The target is the flagellar assembly protein FliW from an unclassified Curtobacterium, possibly just one domain of it. Its binding site combines largely hydrophobic strand and helix surfaces with loops bearing charged residues.

Target sequence: MTTTALTFPTPIAGLSPLRDYTLAPVPDTDGVYALQSVDRPEIRFHILNAATHIPAYQPLPNTDDLDVFVIVTAQRGHDRLHVNLLAPIVVNRTAGTAEQVILPDPDRYPLDVPLTDLIAA

The binder is a nanobody that starts as: QVQLVESGGGLVQAGDSLRLSCAASGRSLGALLMGWFRQAPGKERERVASIFLFFDYTDYADSVKGRFTISRDNAKRTLYLQMNTLKPEDTAVYYCAAYKGPQNKYWGQGTQVTVSS

This is the structural model for those sequences.
């Protein structure tokens, strides 16, 4: 996959008015991407393709033409890598658009989950 | 695909140190996560230490925190486990593992570590 331009018709929560981003694969990884604002390049997230890494995570209906990503939260002093299951990024590659969807059930889809708990075997 | 070969196991005394190596060979590494697991006789295999390769985030079982250190050498495509202050309860077969996805999990054949009192 190559770098793709994406537009968020509704800005990501807390990041208004930023709408234009690039989605770039992280080299030497499968399913890890950088999402970076065009207008404010210091605003940059790492996101994981859920179908690639957390296939049991299927919180949305009718995703046949969509890619669902979860945001990786990597903070200093935190001893484990976490992901946000509550507010996935949904990408329509054909349209070049994306949306952050806030799910209605935080008990089922927590905001801050250790990634090893989801993929440990 | 990916082949993992562990080395460095052996018989040591309690309090000793030992360094395990895991050589990765094969096509592509693009692994999200690598780690060390161990299995003692009559027990289930347990995670010892893991590292998210791109993020450089490590995670350790409580029983080894402060004593074991996971690391890697990208140029040699080698994962290491430095085991300090070894205890008899660390006796197990140690396995190297690589995870690229739910259907792309790879395991080595294991290396025996025996810690006598």
């Amino acid at each position: 996959m190559t770098t793709t331009a994406l537009t968020f018709p509704t800005p990501i929560a807390g990041l208004s008015p930023l709408r234009d981003y690039t989605l770039a694969p992280v080299p030497d990884t499968d399913g890890v991407y950088a999402l970076q604002s065009v207008d404010r390049p210091e605003i940059r997230f790492h996101i994981l393709n859920a179908a690639t890494h957390i296939p049991a995570y299927q919180p949305l209906p009718n995703t046949d033409d969509l890619d669902v990503f979860v945001i990786v939260t990597a903070q200093r002093g935190h001893d484990r890598l976490h992901v946000n299951l509550l507010a996935p990024i949904v990408v329509n590659r054909t349209a070049g658009t994306a949306e952050q969807v806030i799910l209605p059930d935080p008990d089922r889809y927590p905001l801050d989950v250790p990634l090893t708990d989801l993929i440990a075997a | 695909q990916v082949q993992l070969v562990e080395s460095g196991g052996g018989l040591v005394q309690a309090g000793d140190s030992l360094r395990l190596s895991c050589a990765a060979s094969g096509r592509s590494l693009g692994a999200l996560l690598m780690g060390w697991f161990r299995q003692a006789p009559g027990k289930e295999r347990e995670r010892v230490a893991s590292i998210f390769l791109f993020f450089d985030y490590t995670d350790y079982a409580d029983s080894v925190k402060g004593r074991f250190t996971i690391s890697r050498d990208n140029a040699k495509r080698t994962l290491y486990l430095q085991m300090n202050t070894l205890k008899p309860e660390d006796t197990a077969v140690y396995y190297c593992a690589a995870y690229k996805g739910p259907q792309n999990k790879y395991w080595g054949q294991g290396t025996q570590v025996t810690v006598s009192s």

Residues are numbered sequentially along each chain, with no antibody numbering scheme. All structures and binding effects here are model predictions, and experiments might show otherwise.

The first design makes the change L32R in CDR1, where the leucine rests against target H53. Predicted affinity falls sharply, and the complex cannot be placed reliably. A long, charged side chain probably suits this partly nonpolar setting poorly.

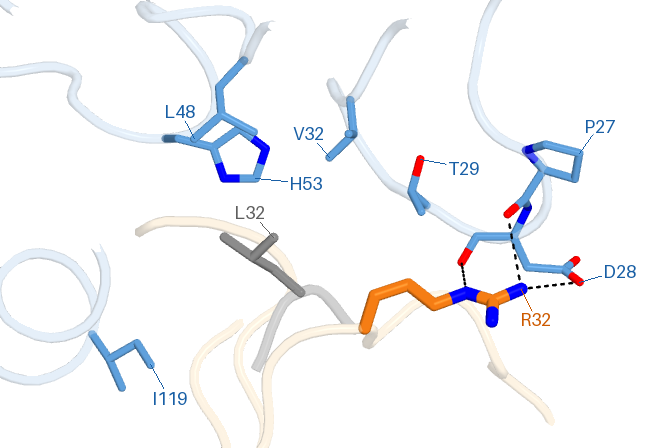
L32R near target V32, L48, H53 and I119, with the old side chain gray, the new one orange and target residues blue. Only one of the repeated predictions is pictured each time, with dashes for its possible hydrogen bonds; the text goes by what most predictions agree on, which may be fewer bonds.

K100D reverses the charge of a CDR3 lysine that grazes target D30 and H53. Set against the running best, the variant is predicted to bind about equally well, and it is not kept. The aspartate lies near the like-charged target D30, apparently at little cost.

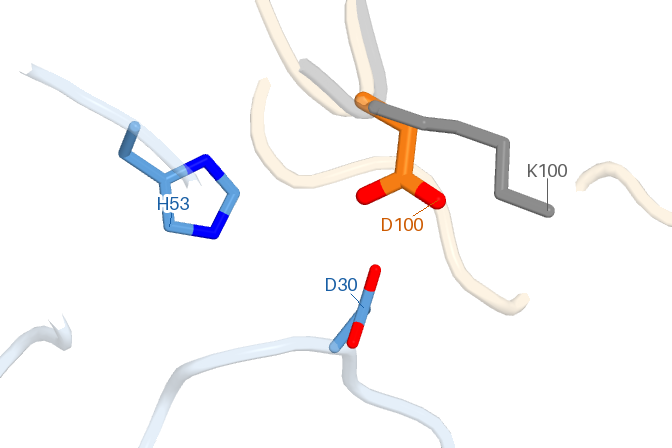
K100D with target D30 and H53.

T58N alters a CDR2 threonine that only brushes target D79. The binder likely ranks alongside the running best, which stays. Asparagine makes the same glancing contact, suggesting a peripheral position.

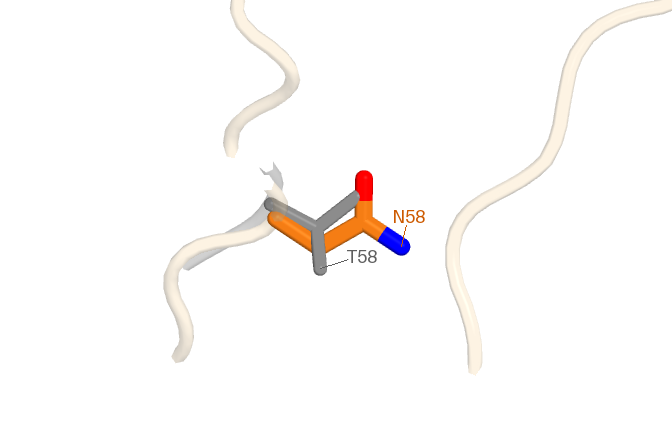
T58N, with no target residue near enough to draw.

F52Y adds a hydroxyl to a CDR2 ring nestled among target L81, L115, T116 and I119. Predicted affinity drops, and no dependable binding geometry emerges. Burying a polar group in this greasy patch may be costly.

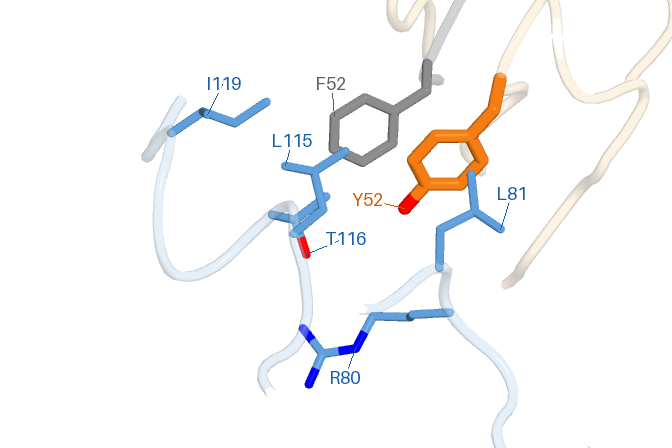
F52Y with target R80, L81, L115, T116 and I119.

F52A removes the same ring from those neighbors. The variant is a weaker predicted binder than the running best, with an uncertain placement. Alanine presumably leaves empty the space that phenylalanine fills.

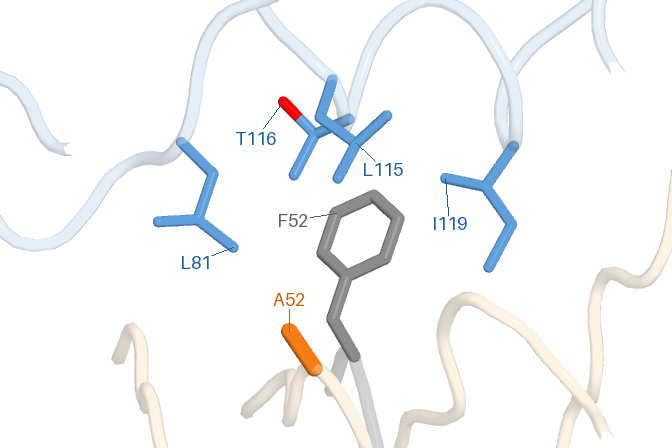
F52A with target L81, L115, T116 and I119.

F55I replaces the CDR2 ring lying against target V32, H46, V72 and L81. The binder likely ranks far below the running best, and its position is unresolved. Isoleucine is hydrophobic too, so the reach and flat shape of phenylalanine seem to matter.

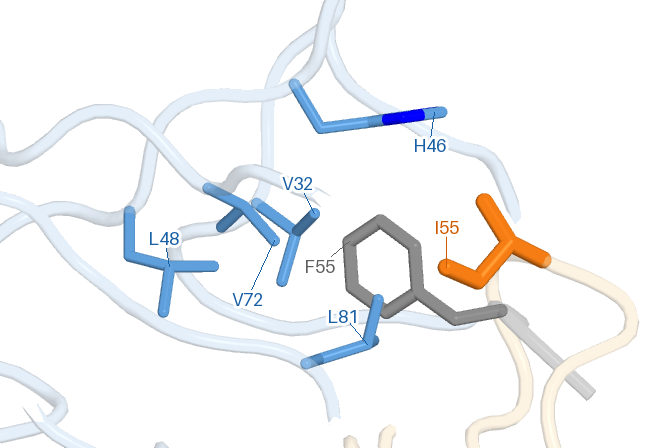
F55I with target V32, H46, L48, V72 and L81.

G101H puts a side chain on a CDR3 glycine that skims target T52. Predicted affinity rises, and this becomes the running best. The histidine settles against T52, while binder F55 reaches target L48 and binder F37 meets the target's C-terminus. Added contact or a less flexible loop could explain the gain.

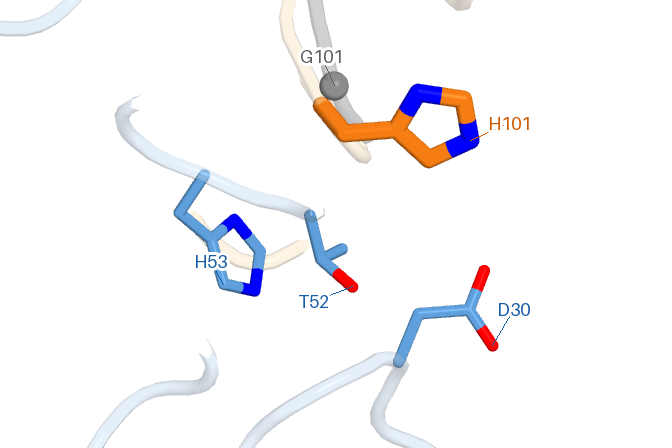
G101H with target D30, T52 and H53.

D59Y replaces a CDR2 aspartate that forms a salt bridge with target R80 and a hydrogen bond to target T116. The variant is predicted to bind more weakly than the running best. Tyrosine still leans on R80 but loses both polar interactions, which bulk apparently cannot replace.

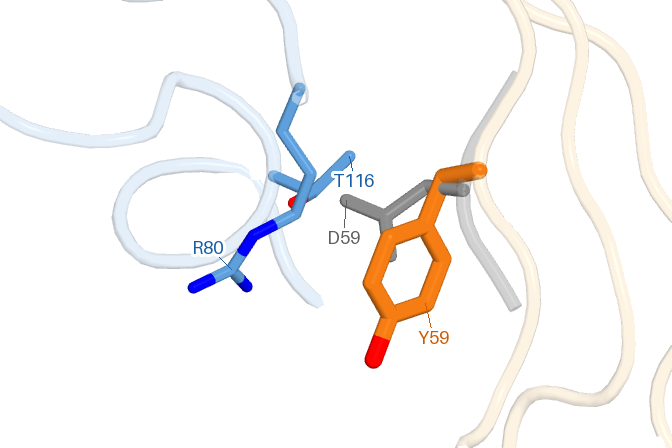
D59Y with target R80 and T116.

Y99F removes the hydroxyl from a CDR3 ring that now rests on target I119. The binder likely ranks far above the running best, and the change is carried forward with G101H. Phenylalanine touches target I119 and A120, and binder L32, R47 and F54 gain contacts, although F37 and F52 lose some. A purely nonpolar ring plausibly sits more comfortably on this hydrophobic surface.

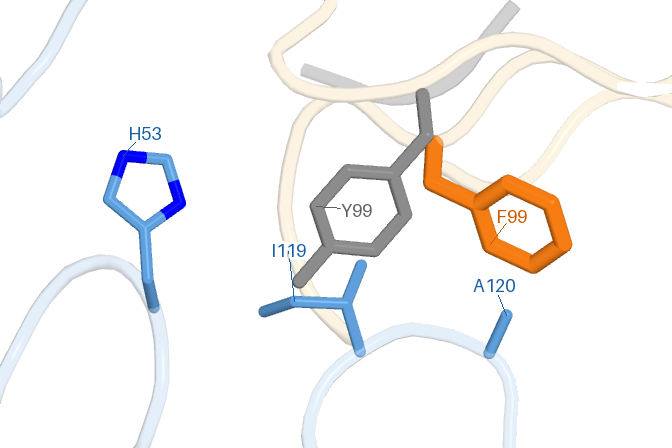
Y99F with target H53, I119 and A120.

L32Y enlarges the CDR1 leucine, which now touches target H53 and I119. Predicted affinity falls steeply, with no trustworthy arrangement of the complex. Like arginine, tyrosine is bigger and more polar than leucine, and either property could be the trouble.

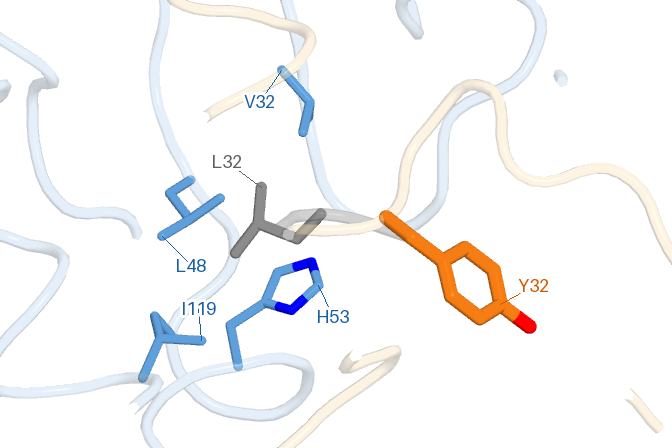
L32Y laid onto the earlier design's pose, with target V32, L48, H53 and I119.

K105Y changes a CDR3 lysine in only faint contact with target I119. Set against the running best, the variant is a much weaker predicted binder. The tyrosine finds no lasting partner, and binder F99 loses target I119 while binder F54 loses target V32. The effect looks indirect, perhaps through the shape of CDR3.

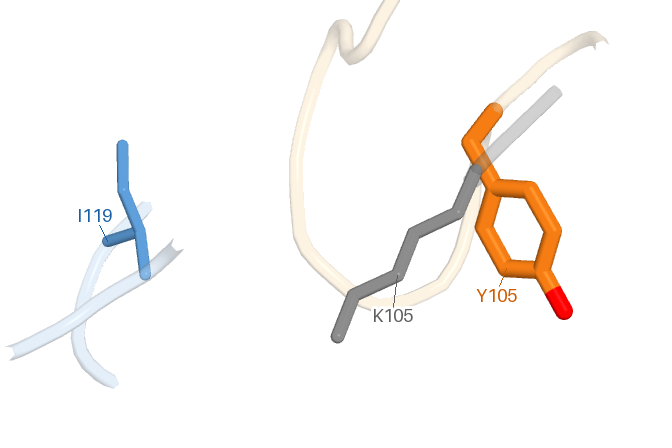
K105Y with target I119.

F54L shrinks a CDR2 side chain that covers target V26, T29, V32 and H46. The binder likely ranks far below the running best. Leucine keeps all but T29, yet neighboring binder F55 slips off target V32 and V72. The adjacent rings may therefore support each other's fit.

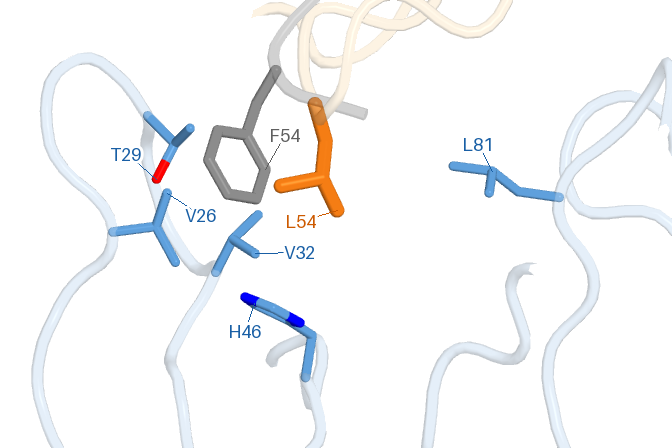
F54L with target V26, T29, V32, H46 and L81.

F52Y is next tried on the current background, where the phenylalanine contacts target L81, L115 and T116. Predicted affinity drops sharply. Tyrosine retains those neighbors, but binder D59 loses its salt bridge to target R80 and its hydrogen bond to target T116. Accommodating the hydroxyl seems to disturb the polar contacts next door.

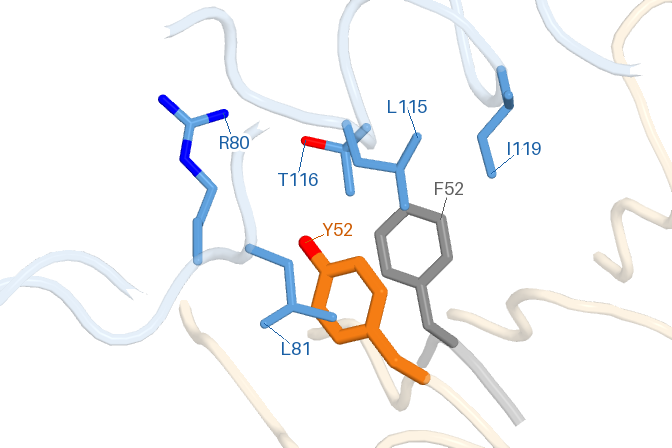
F52Y with target R80, L81, L115, T116 and I119.

F54N puts a small amide in place of the ring over target V26, T29, V32 and H46. The variant is predicted to bind far more weakly than the running best, and cannot be positioned with confidence. Together with the leucine result, this suggests a need for a broad nonpolar face.

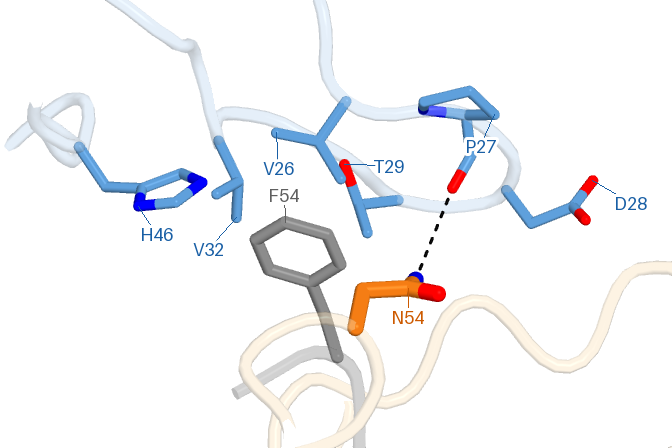
F54N with target V26, T29, V32 and H46.

Y57L replaces the CDR2 tyrosine lying along target A74, D79, R80 and L81. The binder likely ranks far below the running best. Leucine reaches only R80 and L81, and binder D59 loses its hydrogen bond to target T116. The longer ring probably spans this loop and steadies its surroundings.

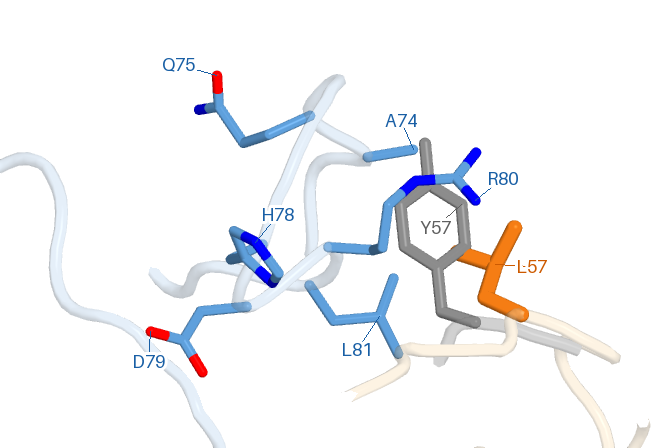
Y57L with target A74, D79, R80 and L81.

L33I swaps a CDR1 leucine that touches target I119 for its isomer. Predicted affinity falls steeply, and the binding geometry becomes uncertain. Branching nearer the backbone may spoil the fit or the loop's shape, though no contacts are available to confirm this.

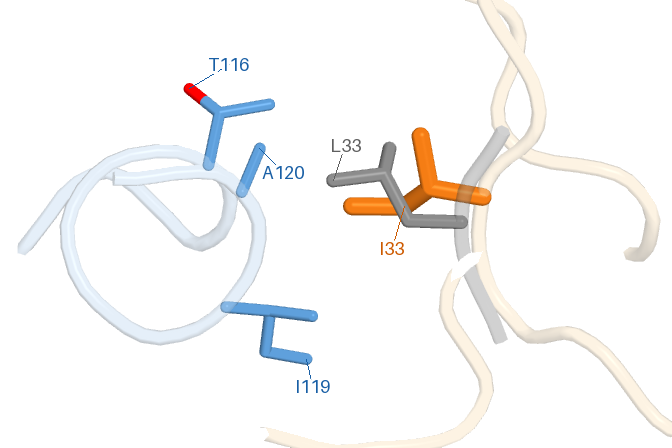
L33I with target T116, I119 and A120.

A31L enlarges a CDR1 alanine that has no persistent target contact. The variant is a stronger predicted binder and becomes the running best. The leucine has no regular target partner either, but binder L29 now meets target D28 and binder F37 meets target A120. The benefit may come from repositioning CDR1.

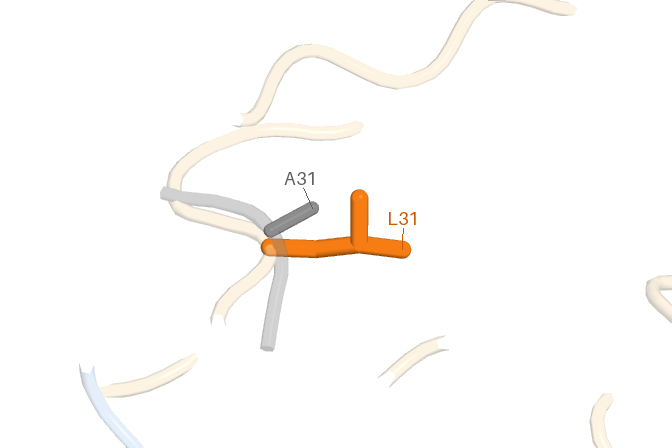
A31L, with no target residue near enough to draw.

P102R replaces a CDR3 proline seated against target H53 and P55. The binder likely ranks below the running best. Arginine makes no sustained contact, and binder H101 loses a hydrogen bond to target D30. Proline probably supplies both a compact surface and a constraint on the loop.

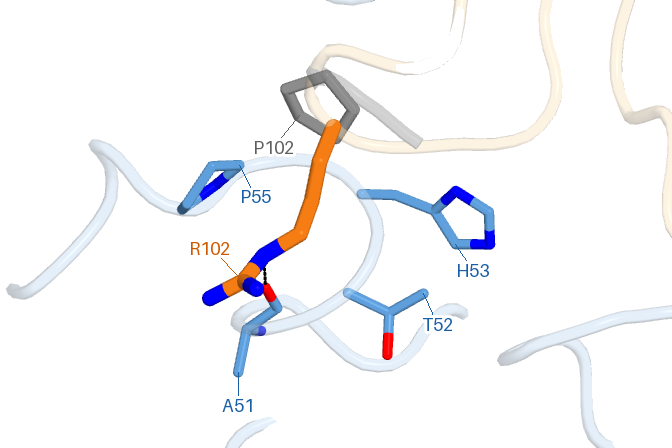
P102R with target T52, H53 and P55.

H101S shortens the CDR3 histidine, which contacts target T52 and hydrogen-bonds to target D30. Predicted affinity is about level, and the running best stays. Serine lies against target H53 and P55 instead, while binder K100 forms a salt bridge with D30. These contacts seem to compensate, so the earlier gain over glycine may not depend on histidine in particular.

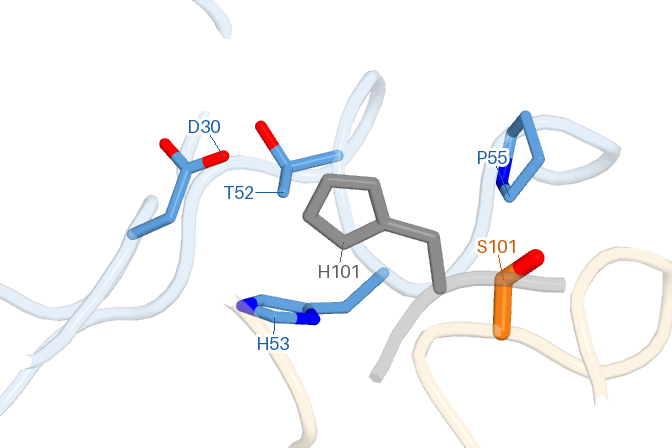
H101S with target D30, T52, H53 and P55.

The best design overall carries A31L/Y99F/G101H. It is predicted to bind far better than the start, with a confidently modelled interface.

Final sequence: QVQLVESGGGLVQAGDSLRLSCAASGRSLGLLLMGWFRQAPGKERERVASIFLFFDYTDYADSVKGRFTISRDNAKRTLYLQMNTLKPEDTAVYYCAAFKHPQNKYWGQGTQVTVSS

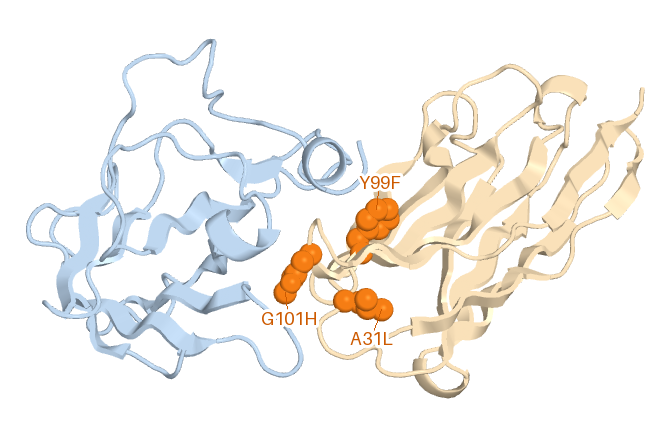
The final complex, with the target pale blue, the binder pale orange and the side chains that differ from the start as orange spheres.

Against this target, the predictions favor an aromatic core in CDR2. Binder F52 sits against target L81, L115 and T116, while binder F54 and F55 cover the surface around target V32 and H46. Binder Y57 lies along the loop bearing target R80. Beside these rings, the predictions prefer aspartate at binder position 59, pairing with target R80 and T116.

Around target H53 and I119, the predictions favor closely fitting nonpolar side chains: leucine at binder positions 32 and 33, phenylalanine at 99 and proline at 102. Leucine at 31 appears to help indirectly. There is more freedom at binder positions 58 and 100, and at 101, where histidine and serine fare similarly.

The predictions argue against shrinking the CDR2 rings, having a ring hydroxyl at binder position 52 or 99, putting large polar residues at 32, or swapping in isoleucine at 33. They also disfavor tyrosine in place of binder K105, a reminder that a residue with little target contact can still matter.